# Antibody side chains against ribosomal silencing factor RsfS

The target is bacterial ribosomal silencing factor RsfS: MSFSYQIAKKASKLAFSKKAEDILIIEIKDLTSISDYFVICTANSAIHAKTIYETILDGFISEEKPYRTEGLNNSSWIIMDYVNVVIHIFQEKERNYYSIERLWDDGNFEKFKNVE

The starting antibody Fv, numbered sequentially along each chain, is: VH: QVQLVQSGAEVKKPGSSVKVSCKASGGSSDFRPDFISWVRQAPGQGLEWMGGIIKFLRLTNYAQKFQGRVTITADESTSTAYMELSSLRSEDTAVYYCARAEPPIGFAVWGQGTTVTVSS VL: DIQMTQSPSSVSTSVGDRVTITCRASQDKNSYFAWYQQKPGKAPKLLIYDASNLYSGVPSRFSGSGSGTDFTLTISTLQPEDFATYYCQQHGSMIHTFGGGTKVDIK

In silico complex, binder last:
Amino acid sequence: MSFSYQIAKKASKLAFSKKAEDILIIEIKDLTSISDYFVICTANSAIHAKTIYETILDGFISEEKPYRTEGLNNSSWIIMDYVNVVIHIFQEKERNYYSIERLWDDGNFEKFKNVE
Amino acid sequence: QVQLVQSGAEVKKPGSSVKVSCKASGGSSDFRPDFISWVRQAPGQGLEWMGGIIKFLRLTNYAQKFQGRVTITADESTSTAYMELSSLRSEDTAVYYCARAEPPIGFAVWGQGTTVTVSS
Amino acid sequence: DIQMTQSPSSVSTSVGDRVTITCRASQDKNSYFAWYQQKPGKAPKLLIYDASNLYSGVPSRFSGSGSGTDFTLTISTLQPEDFATYYCQQHGSMIHTFGGGTKVDIK
């Protein structure tokens, strides 16, 4: 397992622990130079998006800080850029509006499922 | 209070390329939420969306008609987006606009337009 | 890509008339829907956003309605400055498609 994939999986588990919906891991390293993975999930409110953000931030506090973070003020689309993994926390309307996952039709998609 | 200023008019020969710039000024840099779109309009014709970019992430998407001929890029240090159209033909003669898009408003801010004329 | 079918393509009309323009999207993608006005030599101007909301500074004689795939722009009492071309647009899903336009001309 690559280090980048381990980061993507950990972020997904943390988001799931706070009831994030439609969690998707996309491997993009062979398609673009932007990053190795996108993690995309859906929150049902601004408060829920911030809770997911804080949970992920705290879960990585002893390992990494985000290179940059965007979208906190209104939390309609929060971006946590860990360089090789970029985490996207959308409210549902913005998830559907931007639909950024559709840019990677040729990519490797993994729907995150919390199996026992 | 965001303004979009485009580069000047161009005359090009068939088979060449054109690169049009769109510089944003004013507004907030808090989120950098700009989805800059490129829209063209041939003489006497309608508006035709070509593609766009989310500048901060350099995420692009192109209309199917232009896939393979258009490249949209951005330089965040200068707040400038670029559209390059290659393999120009006479039917590419048009006014090319950049516009800023965001939900739920849509395209409230447009550049002044750049006339590109393709003739031999 | 989503297709936008706008009708009519043109209308000849008089000051004071009611004008109705329709658009149909080929798919309902939970996108936003907008209407624009364009005069010759000018960039388009936003009139209606999110299907029915007046953009700032737009006169109240303009109204938008519709949902899903079917949308309507209405000009209740046409004024001389309203002779222009009107475009519908669906925007979202990283795709922003315009209708073919409706030219509103003086009779």
């Amino acid at each position: 397992m690559s280090f980048s994939y381990q980061i993507a999986k950990k972020a997904s588990k943390l988001a799931f622990s706070k009831k994030a919906e439609d969690i998707l891991i996309i491997e993009i390293k062979d398609l673009t130079s932007i990053s190795d993975y996108f993690v995309i999930c859906t929150a049902n409110s601004a408060i829920h998006a911030k809770t997911i953000y804080e949970t992920i931030l705290d879960g990585f506090i002893s390992e990494e800080k985000p290179y940059r973070t965007e979208g906190l003020n209104n939390s309609s689309w929060i971006i946590m850029d860990y360089v090789n993994v970029v985490i996207h926390i959308f409210q549902e309307k913005e998830r559907n509006y931007y639909s950024i996952e559709r840019l990677w039709d040729d990519g490797n998609f993994e729907k995150f499922k919390n199996v026992e | 209070q965001v303004q979009l200023v485009q580069s000047g008019a161009e005359v090009k020969k068939p088979g060449s390329s054109v690169k049009v710039s769109c510089k944003a000024s004013g507004g907030s840099s808090d989120f950098r939420p700009d989805f800059i779109s490129w829209v063209r309009q041939a003489p006497g014709q309608g508006l035709e969306w070509m593609g766009g970019i989310i500048k901060f992430l350099r995420l692009t998407n192109y209309a199917q008609k232009f896939q393979g001929r258009v490249t949209i890029t951005a330089d965040e240090s200068t707040s400038t987006a670029y559209m390059e159209l290659s393999s120009l033909r006479s039917e590419d003669t048009a006014v090319y606009y950049c516009a800023r898009a965001e939900p739920p408003i849509g395209f409230a801010v447009w550049g002044q337009g750049t006339t590109v004329t393709v003739s031999s | 890509d989503i297709q936008m079918t706008q009708s009519p393509s043109s209308v000849s009309t008089s000051v004071g008339d009611r004008v109705t323009i329709t658009c149909r999207a080929s798919q309902d993608k939970n996108s936003y829907f907008a209407w624009y006005q364009q005069k010759p030599g000018k960039a388009p101007k936003l009139l209606i956003y999110d299907a029915s909301n007046l953009y700032s500074g737009v006169p109240s004689r303009f109204s938008g309605s519709g949902s899903g795939t079917d949308f309507t722009l209405t000009i209740s009492t046409l004024q001389p400055e309203d002779f222009a071309t009107y475009y519908c647009q669906q925007h979202g899903s990283m795709i922003h498609t315009f209708g073919g336009g409706t030219k509103v001309d003086i009779k």

Every structure and binding outcome described here comes from prediction, and none from measurement.

## CDR-H2 and the neighboring loops

Once VH D30E/L59H and VL K29E are introduced, the starting design is predicted to become a weaker binder. Originally, VH D30 hydrogen-bonds to target N73, VL K29 lies near the similarly charged target R102, and VH L59 rests against target F38, I100, L103 and W104. The variant has no reliable pose, so its contacts are unknown. Glutamate should suit a neighboring arginine, but polar histidine may be a poor match for the hydrophobic patch around VH 59.

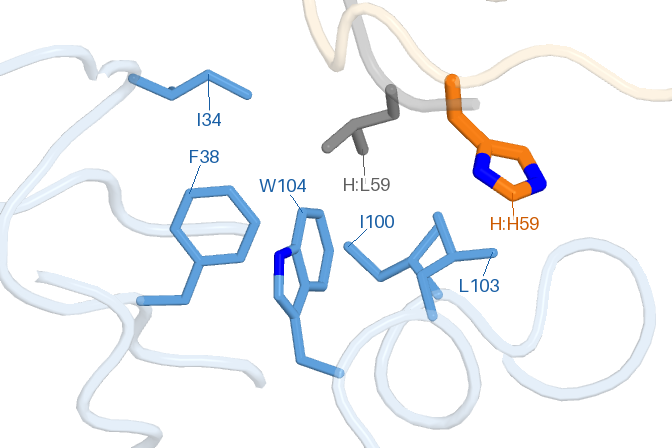
VH L59H beside target I34, F38, I100, L103 and W104, with the old side chain gray, the new one orange and target residues blue. These views use one predicted model apiece and draw its polar contacts as dashes; the description keeps to bonds found in a majority of the models.

Modeled next is VH F31M/L59A with VL M94F, which appears to impair binding severely. In the starting design, VH F31 touches target E70, and VL M94 lies against target Y98 and L103. Again the placement is uncertain. Alanine is probably too short to cover the patch that leucine fills, although the other edits may share the blame.

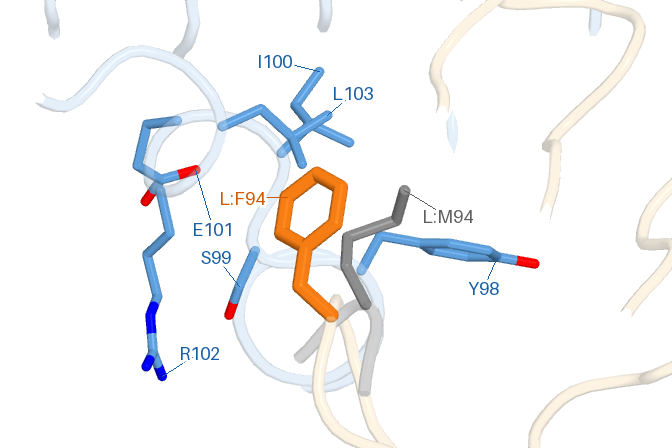
VL M94F near target Y98, I100 and L103, with the variant overlaid on the earlier pose.

Versus the best design so far, still the starting one, VH D30L/L57W is predicted to bind worse. Leucine at VH 30 cannot make the side-chain hydrogen bond to target N73. VH L57 originally sits against target W77, I79 and H88, all on strands. Tryptophan may be too bulky there, but no dependable pose is available to show it.

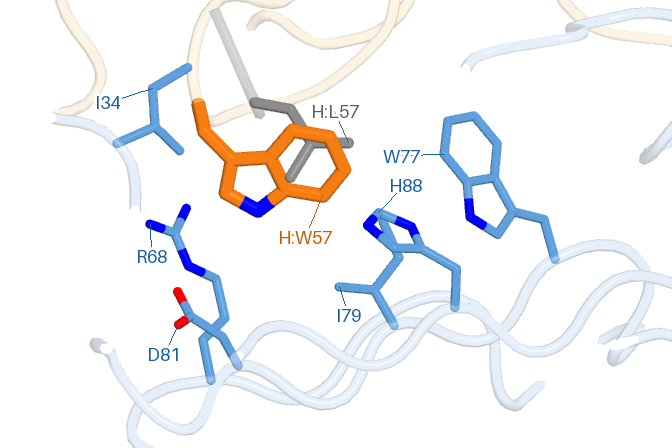
VH L57W beside target W77, I79 and H88.

The VH F56L/L59G variant is expected to bind less tightly than the starting design. It removes the VH F56 ring from target R68 and E70 and leaves VH 59 with no side chain. The complex cannot be placed with confidence, but lost hydrophobic burial is a plausible cost. None of these edits is kept.

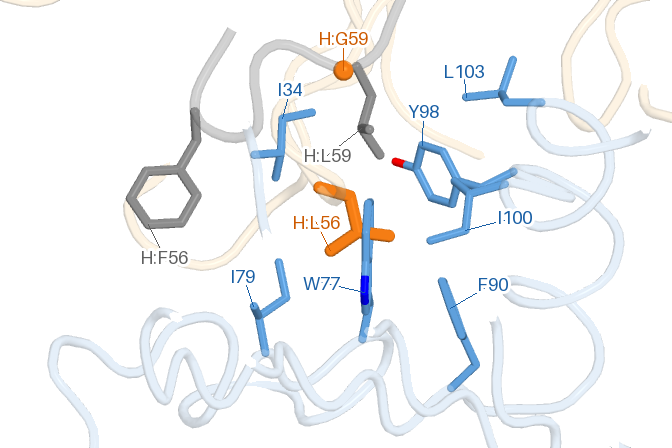
VH F56L/L59G near target W77, I79, I100 and L103, with the variant overlaid on the earlier pose.

## The loops around target Y97 and the strands

Once VH F35I and VL H91Y are introduced, the antibody is predicted to become a tighter binder. VH F35 has no consistent target contact, whereas isoleucine there meets target Y98. VL H91 stacks against and hydrogen-bonds to target Y97, but its replacement makes no lasting contact.

Elsewhere, VH L59 reaches target I34, and VL K29 trades its unfavorable charge pairing with target R102 for a hydrogen bond from its backbone. VH D30 loses its bond to target N73. The gain may reflect better seating of the loops overall, and neither edit can be credited alone. Both carry forward into the best design so far.

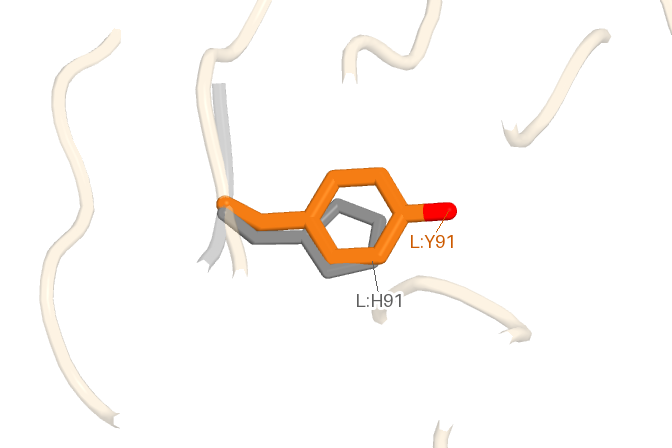
VL H91Y, with the old binder overlaid on the new pose and no target residue close enough to draw.

Modeling VL S31G/S93F on this design appears to leave binding about the same. VL S31 only grazes target R102, so glycine gives up little. At VL 93, a backbone-to-backbone hydrogen bond with target Y97 gives way to phenylalanine packing against target Y98 and L103. VH E76 also gains a salt bridge to target R68. The gains and losses may cancel, and the edits are not retained.

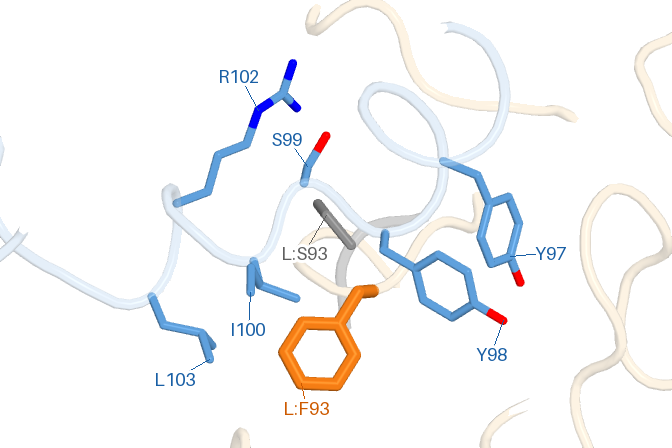
VL S93F beside target Y97, Y98 and L103.

Versus the best design so far, VH D30S/L57Y with VL G92A/S93N is predicted to bind far worse. Beforehand, VH D30 has no stable contact, VL G92 just brushes target Y97, and VL S93 bonds to that residue's backbone. The variant yields no trustworthy pose. Like the earlier tryptophan, tyrosine at VH 57 may crowd target W77, I79 and H88, though neither ring is tested alone.

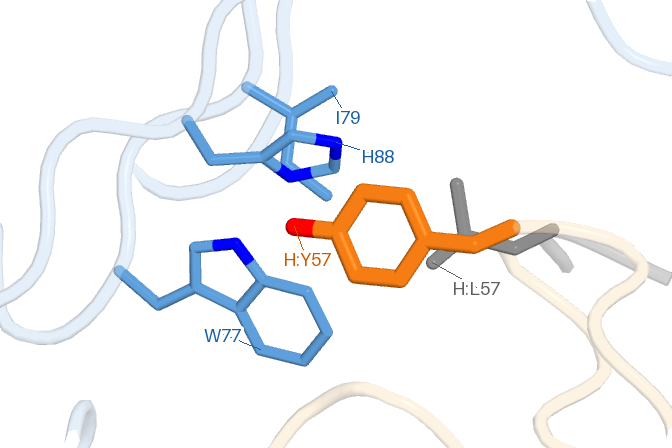
VH L57Y beside target W77, I79 and H88, with the variant overlaid on the earlier pose.

The variant carrying VH I36L/F56V/I105K and VL S93G is expected to bind more tightly than the best design so far. VH 36 makes no regular contact before or after. Valine at VH 56 keeps the backbone hydrogen bond to target R68 and the packing on target E70, while giving up target I79. VL G93 likewise preserves the backbone pairing with target Y97. These bonds evidently do not need the original side chains.

The new contact comes from VH 105, previously disengaged, whose backbone now hydrogen-bonds to target Y97. That bond may help, but its contribution is not isolated. All four edits carry forward.

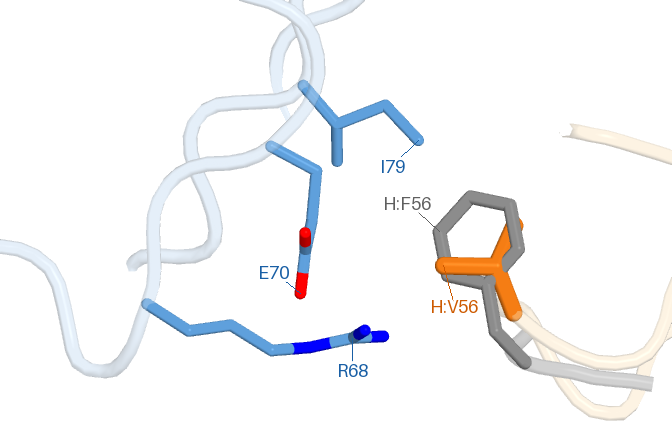
VH F56V beside target R68, E70 and I79.

## The hydrophobic patch at target L103 and W104

Once VH F31K/L59I/P104L is introduced, the antibody is predicted to become a much weaker binder. VH F31 covers target E70, G71 and I79, whereas lysine merely skims target Y98. VH L59 spans target I34, I100, L103 and W104, of which isoleucine keeps only W104. VH 104 moves from a slight touch on target Y97 to packing against target S99.

The pose shifts. New contacts, including a salt bridge from VL K29 to target D106, apparently fail to offset these losses and those of VH P33 and I35 with target Y98. Isoleucine is about as hydrophobic as leucine, so its branching near the backbone may be what fits poorly.

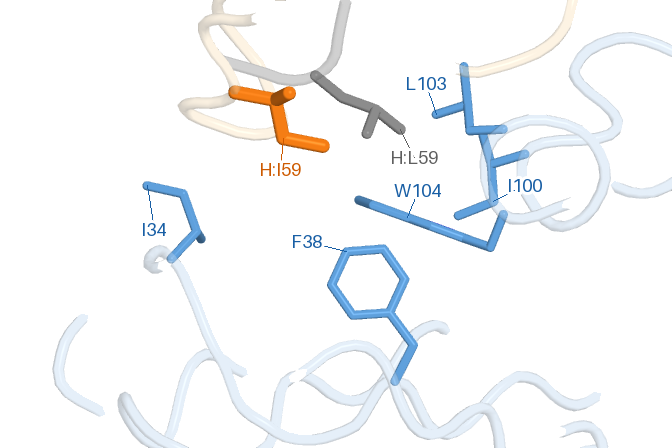
VH L59I beside target I34, F38, I100, L103 and W104.

VH F31M/L59F/P103D, when modeled, also appears to impair binding greatly. Methionine at VH 31 leaves the ring's former contacts and only brushes target N73. Phenylalanine at VH 59 holds target L103 and W104 but misses I34 and I100, so extra bulk brings no extra coverage. VH P103 lies against target Y97 and Y98. Aspartate retains Y97 but brings a negative charge near target E94, a likely repulsion.

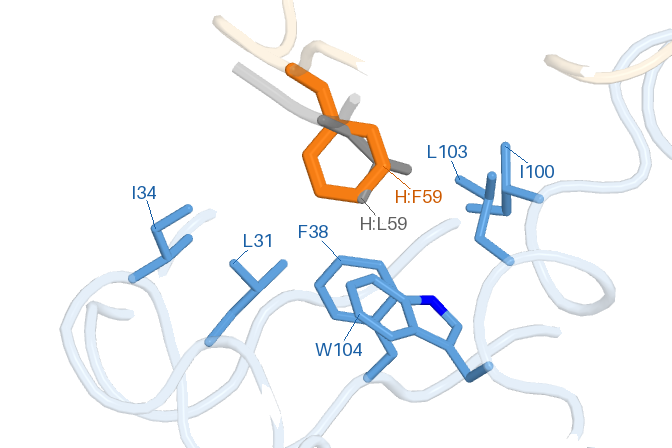
VH L59F beside target I34, I100, L103 and W104.

Versus the best design so far, VH L59V/N61V with VL G92Y is predicted to bind far worse. The shorter valine at VH 59 also loses target I34 and I100, and VH 61 slips from packing on target L103 to scarcely reaching it. VL Y92 gains contact with target R102, where glycine only grazed target Y97. Thinner coverage of the hydrophobic patch probably outweighs that gain. All three variants are set aside.

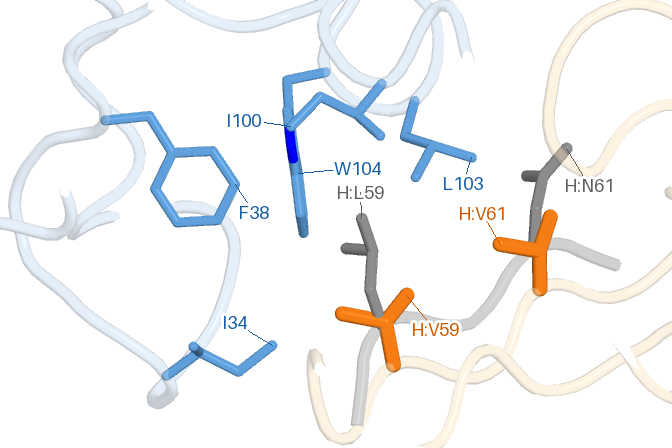
VH L59V/N61V beside target I34, I100, L103 and W104.

## The heavy-chain loops around target W77 and Y98

The VH F31M/I54V/R58D/P103D variant is expected to bind far less tightly than the best design so far. Methionine at VH 31 makes no persistent contact, and VH 54 moves from target W77 to L103. VH 58 remains marginal near target I34 despite its reversed charge, while VH D103 loses target Y98 and hardly reaches Y97.

In the shifted pose, VH L57 exchanges target W77 and H88 for F38, and VL K29 pairs with target D105. The combined loss of packing could explain the decline, and the edits are dropped.

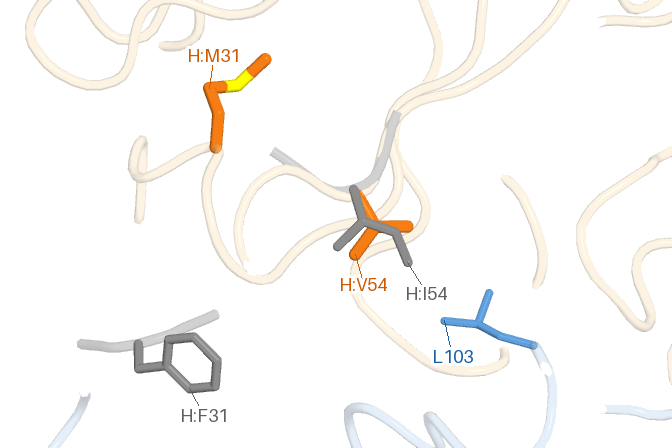
VH F31M/I54V near target L103, with the old binder overlaid on the new pose.

Once VH I54S/V56L and VL G93F are introduced, the antibody is predicted to become a much weaker binder. Small, polar serine at VH 54 loses target W77. VH L56 keeps valine's contacts and adds target W77 and I79. VL F93 switches its backbone pairing from target Y97 to L103 and packs against target L103 and W104.

These gains accompany a shifted pose in which VH F31, I35 and L57 lose target E70, Y98 and H88, respectively. Phenylalanine at VL 93 was tolerated earlier, so the VH edits or the combination are likelier causes. This variant is also discarded.

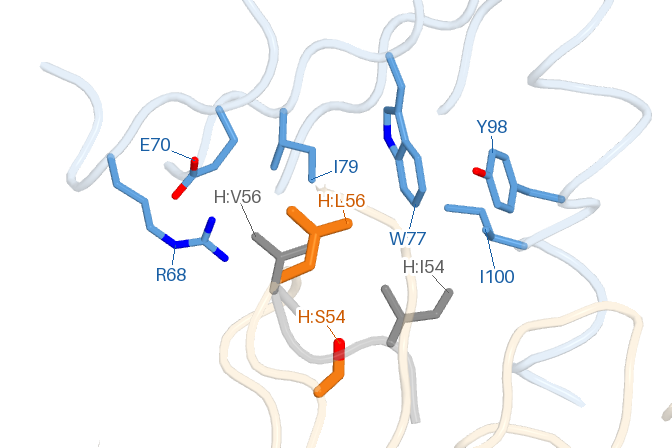
VH I54S/V56L near target R68, E70, W77 and I79.

What is modeled in this case is VH P33F/P103G/P104L, and it appears to enhance binding. VH F33 keeps proline's contact with target W77 but loses its packing and backbone bond with target Y98. VH G103 only lightly touches the tyrosines that proline rested on. VH L104, however, replaces a marginal contact with packing against target I100, R102 and L103, and its backbone hydrogen-bonds to target Y98 and R102.

The pose shifts here too. VH R32 gains a salt bridge to target E70, VH I54 reaches target L103, and VH V56 meets target W77, while VH F31 and I35 give up contacts. Proline restricts the backbone and cannot donate a hydrogen bond, so replacing both CDR-H3 prolines may let the loop settle against the target. VH P104L also appeared in a much weaker variant, so any benefit seems to depend on context. All three edits are kept.

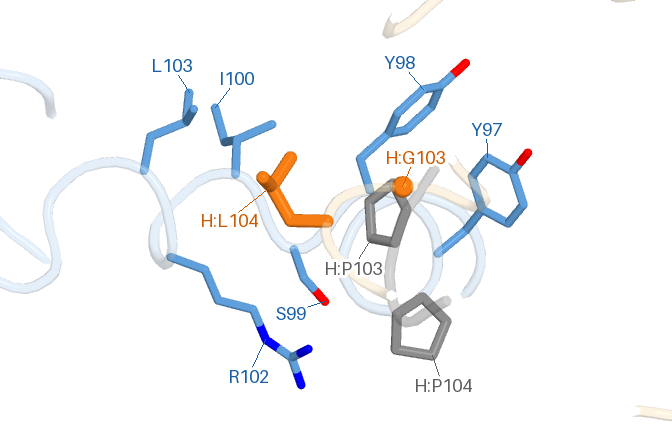
VH P103G/P104L near target Y97, Y98, I100, R102 and L103, with the old binder overlaid on the new pose.

## The whole interface

This variant is the best overall, with a confidently modeled interface and far better predicted binding than the start. It combines VH P33F/F35I/I36L/F56V/P103G/P104L/I105K with VL H91Y/S93G.

Its sequence is: VH: QVQLVQSGAEVKKPGSSVKVSCKASGGSSDFRFDILSWVRQAPGQGLEWMGGIIKVLRLTNYAQKFQGRVTITADESTSTAYMELSSLRSEDTAVYYCARAEGLKGFAVWGQGTTVTVSS VL: DIQMTQSPSSVSTSVGDRVTITCRASQDKNSYFAWYQQKPGKAPKLLIYDASNLYSGVPSRFSGSGSGTDFTLTISTLQPEDFATYYCQQYGGMIHTFGGGTKVDIK

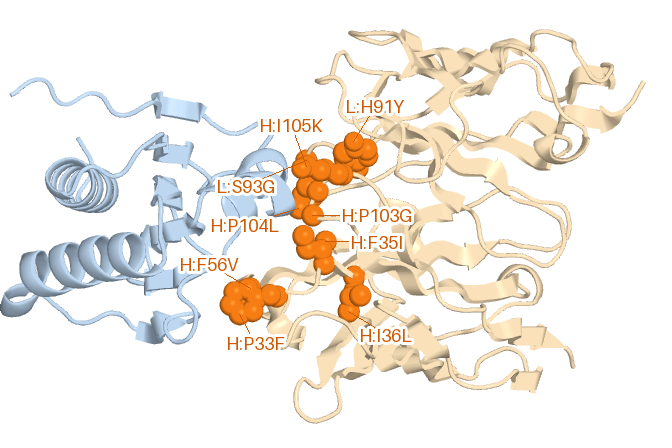
The whole final complex, with the target pale blue, the binder pale orange and side chains that differ from the start as orange spheres.

The predictions favor aliphatic side chains over the target's hydrophobic patch: leucine at VH 59 against target I34, L103 and W104, and leucine at VH 104, following a glycine, against target I100, R102 and L103. VH I54 and VL M94 add to this coverage. On the strands, they favor VH F33, V56 and L57 around target W77, with the VH 56 backbone bonded to target R68.

Around this core, the favored design pairs opposite charges: VH R32 with target E70, VL D50 with target R102, and VL K29 with target D105 and D106. Target R102 also packs against VH K105 and VL Y32 and bonds to the backbone of VL G93.

The predictions argue most consistently against replacing VH L59. They also disfavor large aromatics at VH 57, smaller residues at VH 54, aspartate at VH 103, and methionine or lysine at VH 31. Each of these was tested alongside other edits, so the preferences are inferred from combinations.